The target is the outer membrane protein assembly factor BamB from Rhodobacterales.

Target sequence: MSGPPDVAPVTVNGLRIDALHWGKDRGLGQNGGYVTATDPASDTELWAQKVYDITYGDKSPQKYDLFITKLTVVDDGAAVQITDQDGRVFHLDPATRAVRMIMAPVPDAPRPNPRKPS

Starting minibinder: SIYARIYRLTERITRRIMRVVRANPGSPPYAEAMREGAGVSEKEALRRAEKRLRDYIAWILRQILLN

Predicted starting complex, target first:
């Protein structure tokens, strides 16, 4: 099946963190690069956080979408690392919502790519 | 906007399908949700299945409406 990656949610500091792929549908201006935090007890979404900016060019917008591929719990359950399709890794502290890149893009031989250049 | 239309259709279709899935614990889609969510609660497995479906429906609608 083609489409954005299937990204398992994680629980970090008492919050369920999910990748949000279709940010344009929610008026956020980009597809990919967002996570949401949900209170698991109430199932109430508390916030959505941009992890990285996507710059859209003149081609079909789908050629520029860049999706999160993995969420990893770190810092003894206090933070999440976020991996994208380009192999960048970001650190998000859910308590402060601070985001920083901790691994630059890694040029790679063929990798699974849910983005579909056409 | 087209994105707002995709959002509304995606939510409507996802809700309808998941209502049927949740009501039918013996069905193949329910079994798939339990397999994919091994190690988590049944409620959590269904929530994950709902998100996968929503993301897939949104992708399908883009192929139809934007491509």
């Amino acid at each position: 099946m083609s489409g954005p990656p299937d990204v398992a949610p994680v629980t970090v500091n008492g919050l369920r963190i999910d990748a949000l792929h279709w940010g344009k549908d929610r008026g956020l201006g980009q597809n990919g690069g967002y996570v949401t935090a949900t209170d698991p007890a109430s199932d109430t979404e508390l916030w959505a956080q941009k992890v990285y900016d996507i710059t859209y060019g003149d081609k079909s917008p789908q050629k520029y979408d860049l999706f999160i591929t993995k969420l990893t719990v770190v810092d003894d359950g206090a933070a999440v690392q976020i991996t994208d399709q380009d192999g960048r890794v970001f650190h998000l502290d859910p308590a402060t919502r601070a985001v920083r890149m901790i691994m630059a893009p890694v040029p790679d031989a063929p990798r699974p790519n849910p983005r579909k250049p056409s | 906007s087209i994105y707002a239309r995709i959002y509304r259709l995606t939510e409507r279709i996802t809700r309808r399908i998941m209502r049927v899935v949740r009501a039918n614990p013996g069905s193949p889609p329910y079994a798939e949700a339990m397999r994919e969510g091994a190690g988590v609660s049944e409620k959590e497995a269904l929530r994950r299945a709902e998100k996968r479906l929503r993301d897939y429906i949104a992708w399908i609608l883009r192929q139809i409406l934007l491509n």

All structures and outcomes described here come from computation, and no affinity has been measured.

## Step 1: Y7D and E11R

With Y7D and E11R in helix 1, the binder is predicted to bind better. Its D7 lies against target D25, as the tyrosine did, while position 11 makes no lasting contact with either side chain. These contacts do not explain the gain, and neither replacement can be credited alone. Both enter the parent sequence.

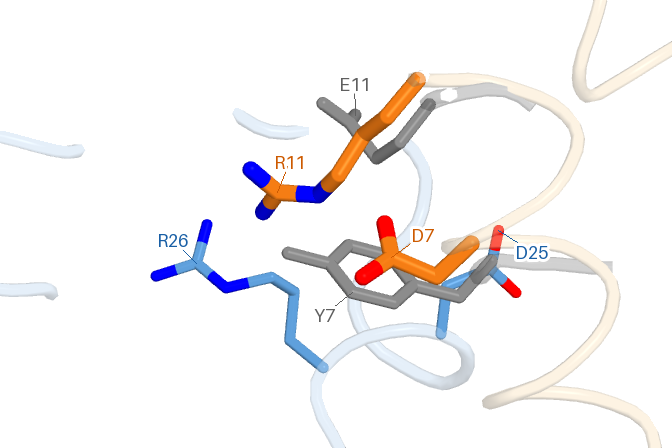
Y7D and E11R with target D25 and R26, showing old side chains in gray, new ones in orange and target residues in blue. In every panel, a dashed line is a polar contact in that particular model; a bond that most other predictions lack is treated as absent in the text.

## Step 2: Y3V and R11K

Y3V and R11K, both in helix 1, greatly reduce predicted binding. Binder Y3 rests against target K24, whereas the shorter valine only grazes target D25. Position 11 stays positive and out of steady contact, so losing the ring's contact with the lysine is the likelier cause. The parent sequence is kept.

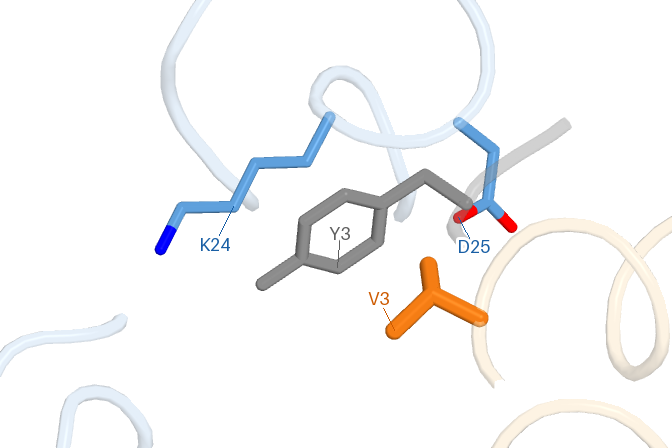
Y3V with target K24 and D25.

## Step 3: R11T

On its own, R11T in helix 1 is predicted to be tolerated, with essentially no change. Neither arginine nor threonine engages the target consistently, which suggests that this position needs neither a long side chain nor a positive charge. With nothing gained, R11 stays.

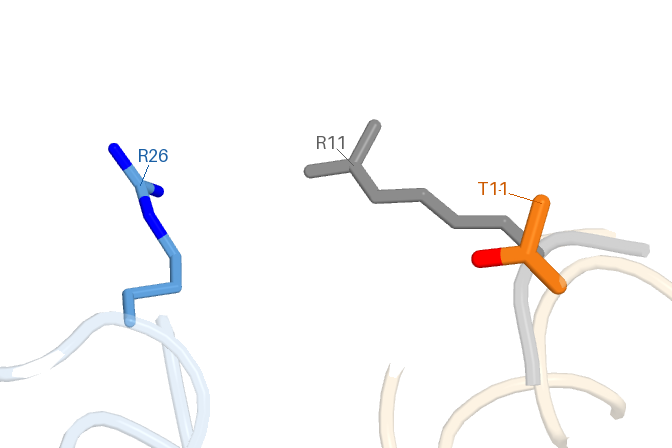
R11T with target R26.

## Step 4: R11E and R48Q

Combining R11E in helix 1 with R48Q in helix 3 is predicted to be very damaging. Binder Q48 still lies against target P9, and E11 makes no regular contact, so the contacts offer no explanation. Both replacements make the binder more negative, which may be unfavorable near the target's aspartates. Neither is kept.

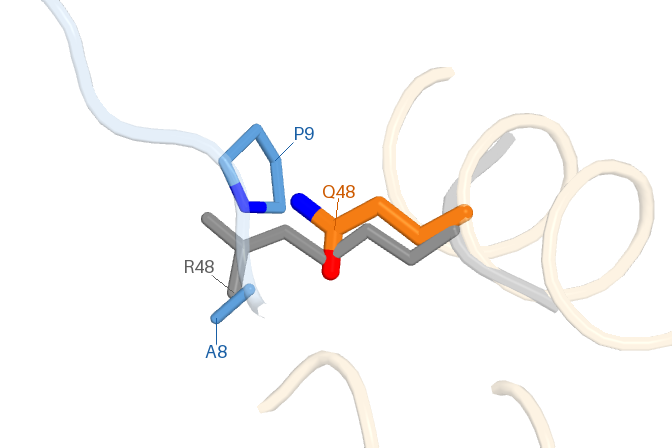
R48Q with target A8 and P9.

## Step 5: P29A and R47Y

The design carrying P29A in helix 2 and R47Y in helix 3 is predicted to bind worse. Position 29 stays clear of the target. Binder R47 lies against target R16, despite their shared charge, and forms a salt bridge with target D18. Tyrosine touches both residues and hydrogen-bonds to D18, but a neutral hydroxyl may be an incomplete substitute for the charge pair. The parent sequence stands.

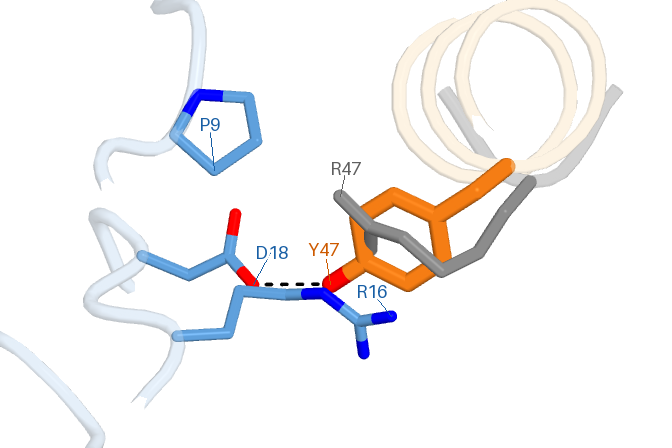
R47Y with target P9, R16 and D18.

## Step 6: E44F and R62E

Predicted binding is essentially unchanged by E44F and R62E in helix 3. Binder E44 only brushes target P9 and R16, while F44 settles against P9. Binder E62 keeps the arginine's contact with target W22 and hydrogen-bonds to target N31, but the salt bridge to target D25 becomes a close approach of like charges.

Elsewhere, binder Y3 and I6 meet target D25, and binder K43 hydrogen-bonds to the backbone of target P40. Gains and losses may cancel, and the pair is not carried forward.

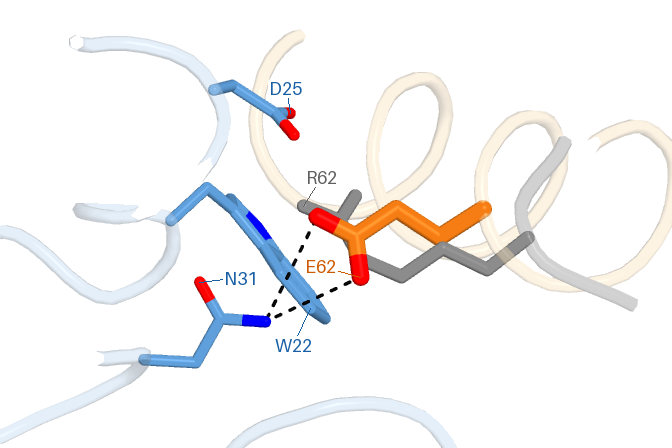
R62E with target W22, D25 and N31.

## Step 7: D7T

D7T in helix 1 reduces predicted binding. The binder's aspartate sits against target D25, while threonine hardly reaches it. Removing an acid from beside another acid might seem helpful, but fit may matter more here than charge. Contact alone cannot be the whole story, since the original tyrosine also touched D25. D7 remains.

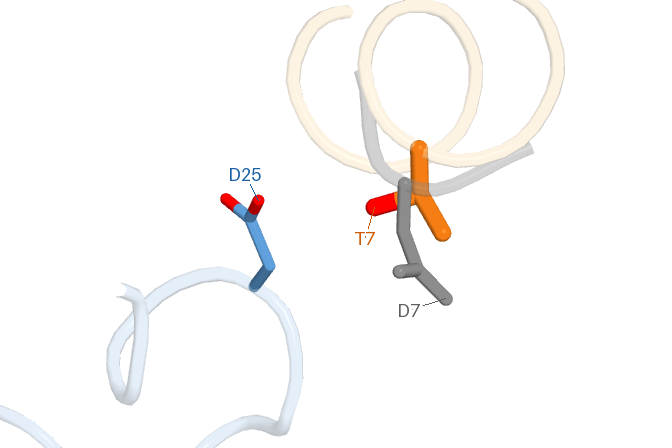
D7T with target D25.

## Step 8: K51R and R52D

Together, K51R and R52D in helix 3 are predicted to be strongly damaging. Binder R51 retains the lysine's contact with target D18 and its hydrogen bond to the backbone of target A19. It adds a salt bridge to D18 and a bond to the backbone of target V7.

Binder D52, however, puts a negative charge beside target D6, where R52 made a salt bridge. It gains a backbone hydrogen bond with target R115, while binder Y3 loses target K24. Repulsion and that lost contact plausibly outweigh the new bonds. Both replacements are dropped.

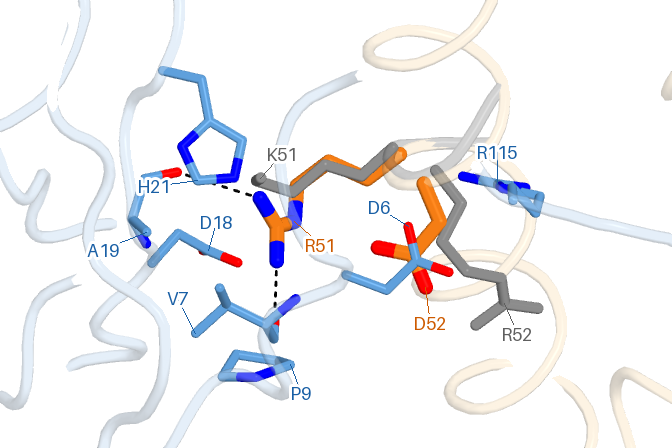
K51R and R52D with target D6, V7, P9, D18, A19, H21 and R115.

## Step 9: R52K and A58V

With R52K and A58V in helix 3, the design is predicted to bind much worse. Binder K52 preserves the salt bridge to target D6, and V58 touches target W22 as alanine did. Binder D55 gains a hydrogen bond to W22, but binder Y3 loses target K24. The branched valine may shift how the binder sits, although the lysine cannot be ruled out. The parent sequence is retained.

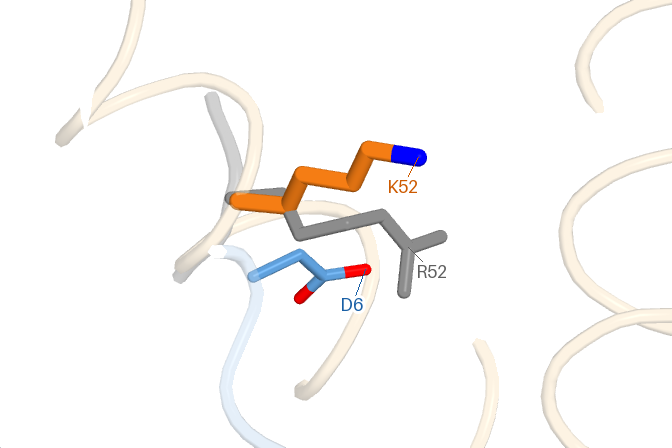
R52K with target D6.

## Step 10: D7E and A58R

Predicted binding falls sharply with D7E in helix 1 and A58R in helix 3. In the parent sequence, binder D7 meets target D25 and binder A58 meets target W22. The variant cannot be placed reliably on the target, so its contacts are unknown. A long arginine might not fit in the alanine's space, but this is conjecture. Neither replacement is adopted.

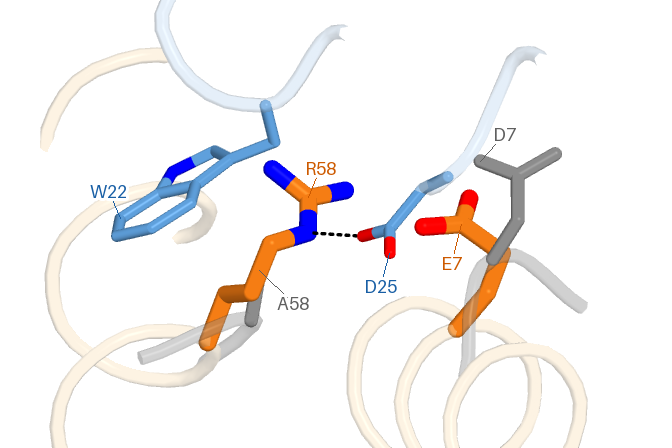
A58R and D7E with target W22 and D25.

## Step 11: R62L and N67L

R62L in helix 3 and N67L in the terminal loop are jointly predicted to be damaging. Binder L62 still touches target W22 but cannot form the arginine's salt bridge to target D25. Position 67 loses a faint contact with target Q62, and binder D55 exchanges its backbone hydrogen bond with W22 for a different one. The missing polar interaction at binder position 62 is a plausible cause. The parent sequence stays as it is.

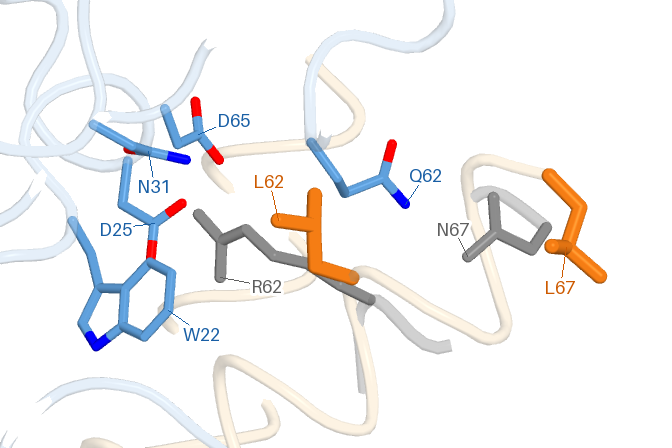
R62L and N67L with target W22, D25, N31, Q62 and D65.

## Step 12: R47M

R47M alone, in helix 3, greatly reduces predicted binding. Methionine only skims target R16 and D43, giving up the arginine's closer contact with R16 and its salt bridge to target D18. Together with the tyrosine variant, this suggests that engaging D18 matters more than relieving the like charge beside R16. The binder keeps R47.

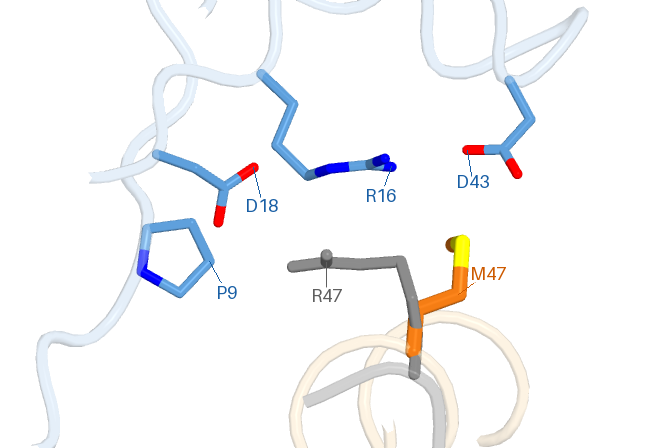
R47M with target P9, R16, D18 and D43.

## Step 13: E36R and W59F

Predicted binding is improved by E36R in helix 2 together with W59F in helix 3. Binder E36 held a negative charge near target D6, and R36 forms a salt bridge there instead. Binder F59 keeps the tryptophan's contacts with target S2, G3, P4 and W22, and also reaches target M1. Turning repulsion into attraction is a likely source of the gain, though this step cannot separate the replacements. Both join the parent sequence.

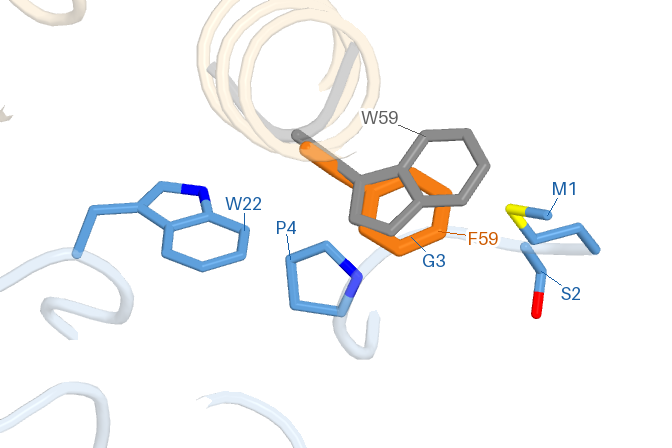
W59F with target M1, S2, G3, P4 and W22.

## Step 14: R62H

R62H in helix 3 is predicted to be advantageous. Like arginine, histidine touches target W22, but it replaces the salt bridge to target D25 with close packing and a hydrogen bond. Binder R11 also comes near the like-charged target R26. A compact polar ring may suit this spot because it combines a snug fit with hydrogen bonding. H62 becomes part of the parent sequence.

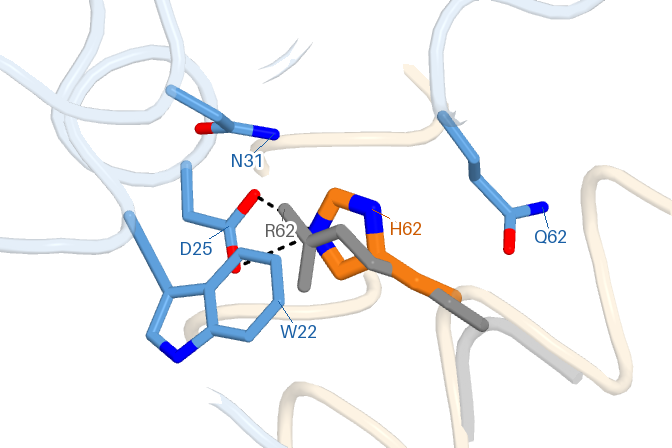
R62H with target W22, D25, N31 and Q62.

## Step 15: A58L

The single replacement A58L in helix 3 is predicted to bind far worse. Leucine still touches target W22, but binder D7 and H62 stop resting against target D25, and binder R11 leaves the vicinity of target R26. New contacts from binder Y3 to D25 and binder D55 to W22 evidently do not compensate. The extra bulk probably disturbs the surrounding fit, in line with the valine and arginine variants. A58 stays.

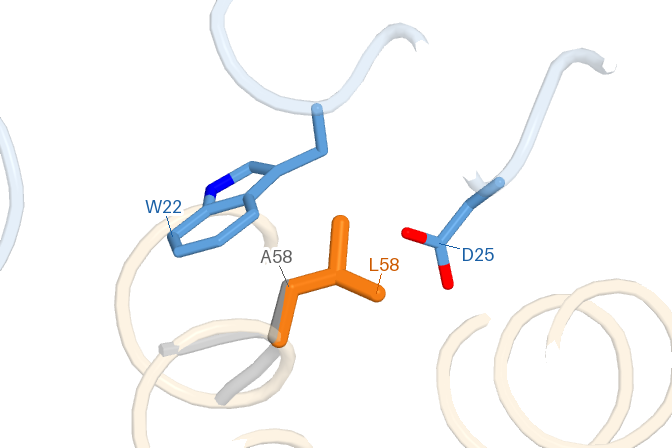
A58L with target W22 and D25.

## Step 16: Y3S

Y3S in helix 1 causes a large drop in predicted binding. Binder Y3 lies against target K24, while serine makes only glancing contact with K24 and target D25. Serine retains a hydroxyl, so the tyrosine's reach and broad ring are probably what count. The parent sequence keeps Y3.

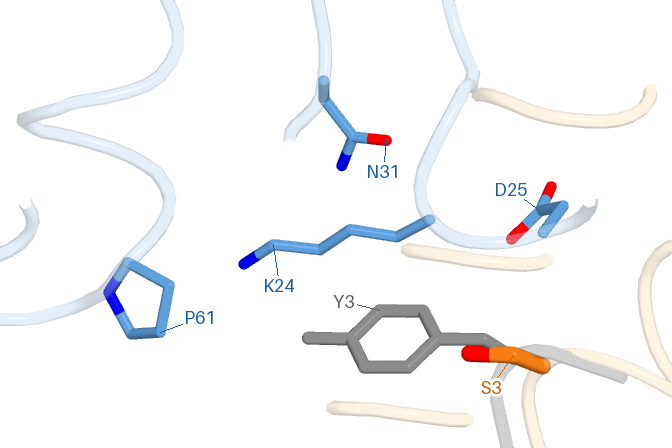
Y3S with target K24, D25, N31 and P61.

## Step 17: Y3I and R48M

Pairing Y3I in helix 1 with R48M in helix 3 is predicted to be very damaging. Binder I3 scarcely reaches target K24 and D25, and binder H62 no longer rests against D25. Binder M48 preserves the contact with target P9 but lacks the arginine's charge. Either replacement could contribute, although the weakened K24 contact echoes the valine and serine variants. Neither is retained.

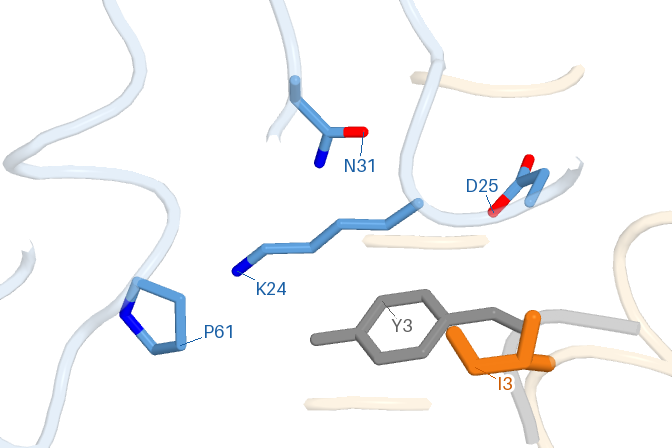
Y3I with target K24, D25, N31 and P61.

## Step 18: A31R and F59W

A31R in helix 2 and F59W in helix 3 leave predicted binding about the same. Position 31 has no lasting contact either way, and both rings cover target M1, S2, G3, P4 and W22. Binder Y3 gains contact with target D25, and binder D55 trades packing against W22 for a hydrogen bond. Either ring appears acceptable, pointing tentatively to E36R as the source of the gain in step 13. The parent sequence is unchanged.

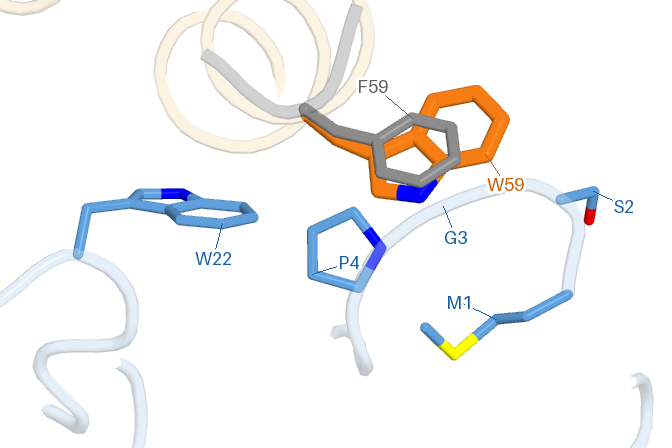
F59W with target M1, S2, G3, P4 and W22.

## The final design

The best design is the one from step 14, carrying Y7D, E11R, E36R, W59F and R62H. It is predicted to bind far better than the starting design, and its interface is modelled with confidence.

Final sequence: SIYARIDRLTRRITRRIMRVVRANPGSPPYAEAMRRGAGVSEKEALRRAEKRLRDYIAFILHQILLN

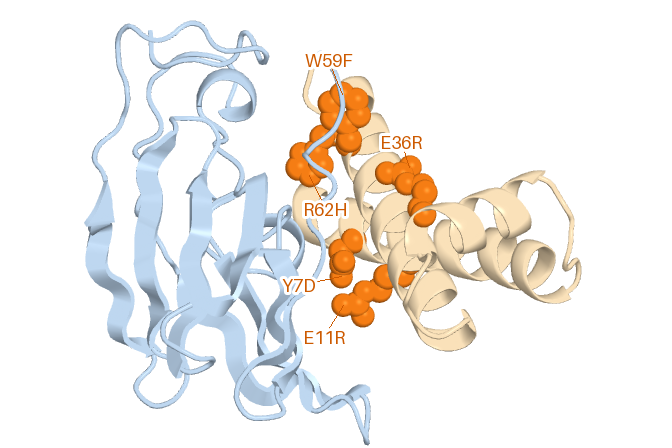
The whole final complex, with the target in pale blue, the binder in pale orange and side chains that differ from the start as orange spheres.

## What this target wants from a binder

The predictions favor a close fit of helix 3 around target W22, made by binder D55, A58, F59 and H62. Position 58 does best as a small alanine, and position 59 accepts phenylalanine or tryptophan against the target's N-terminal residues. At binder position 62, a histidine that hydrogen-bonds to target D25 is preferred.

They also favor positive side chains near target D6 and D18: binder R36 and R52 at the former, and R47 and K51 at the latter. Binder R48 is worth keeping against target P9, although it was never replaced alone. In helix 1, the preferences are tyrosine at position 3 against target K24 and aspartate at position 7 against target D25, while position 11 accepts arginine or threonine.

The changes to avoid, according to these predictions, are smaller side chains at binder position 3, added bulk at 58, loss of the charge at 47, and acidic residues facing target D6.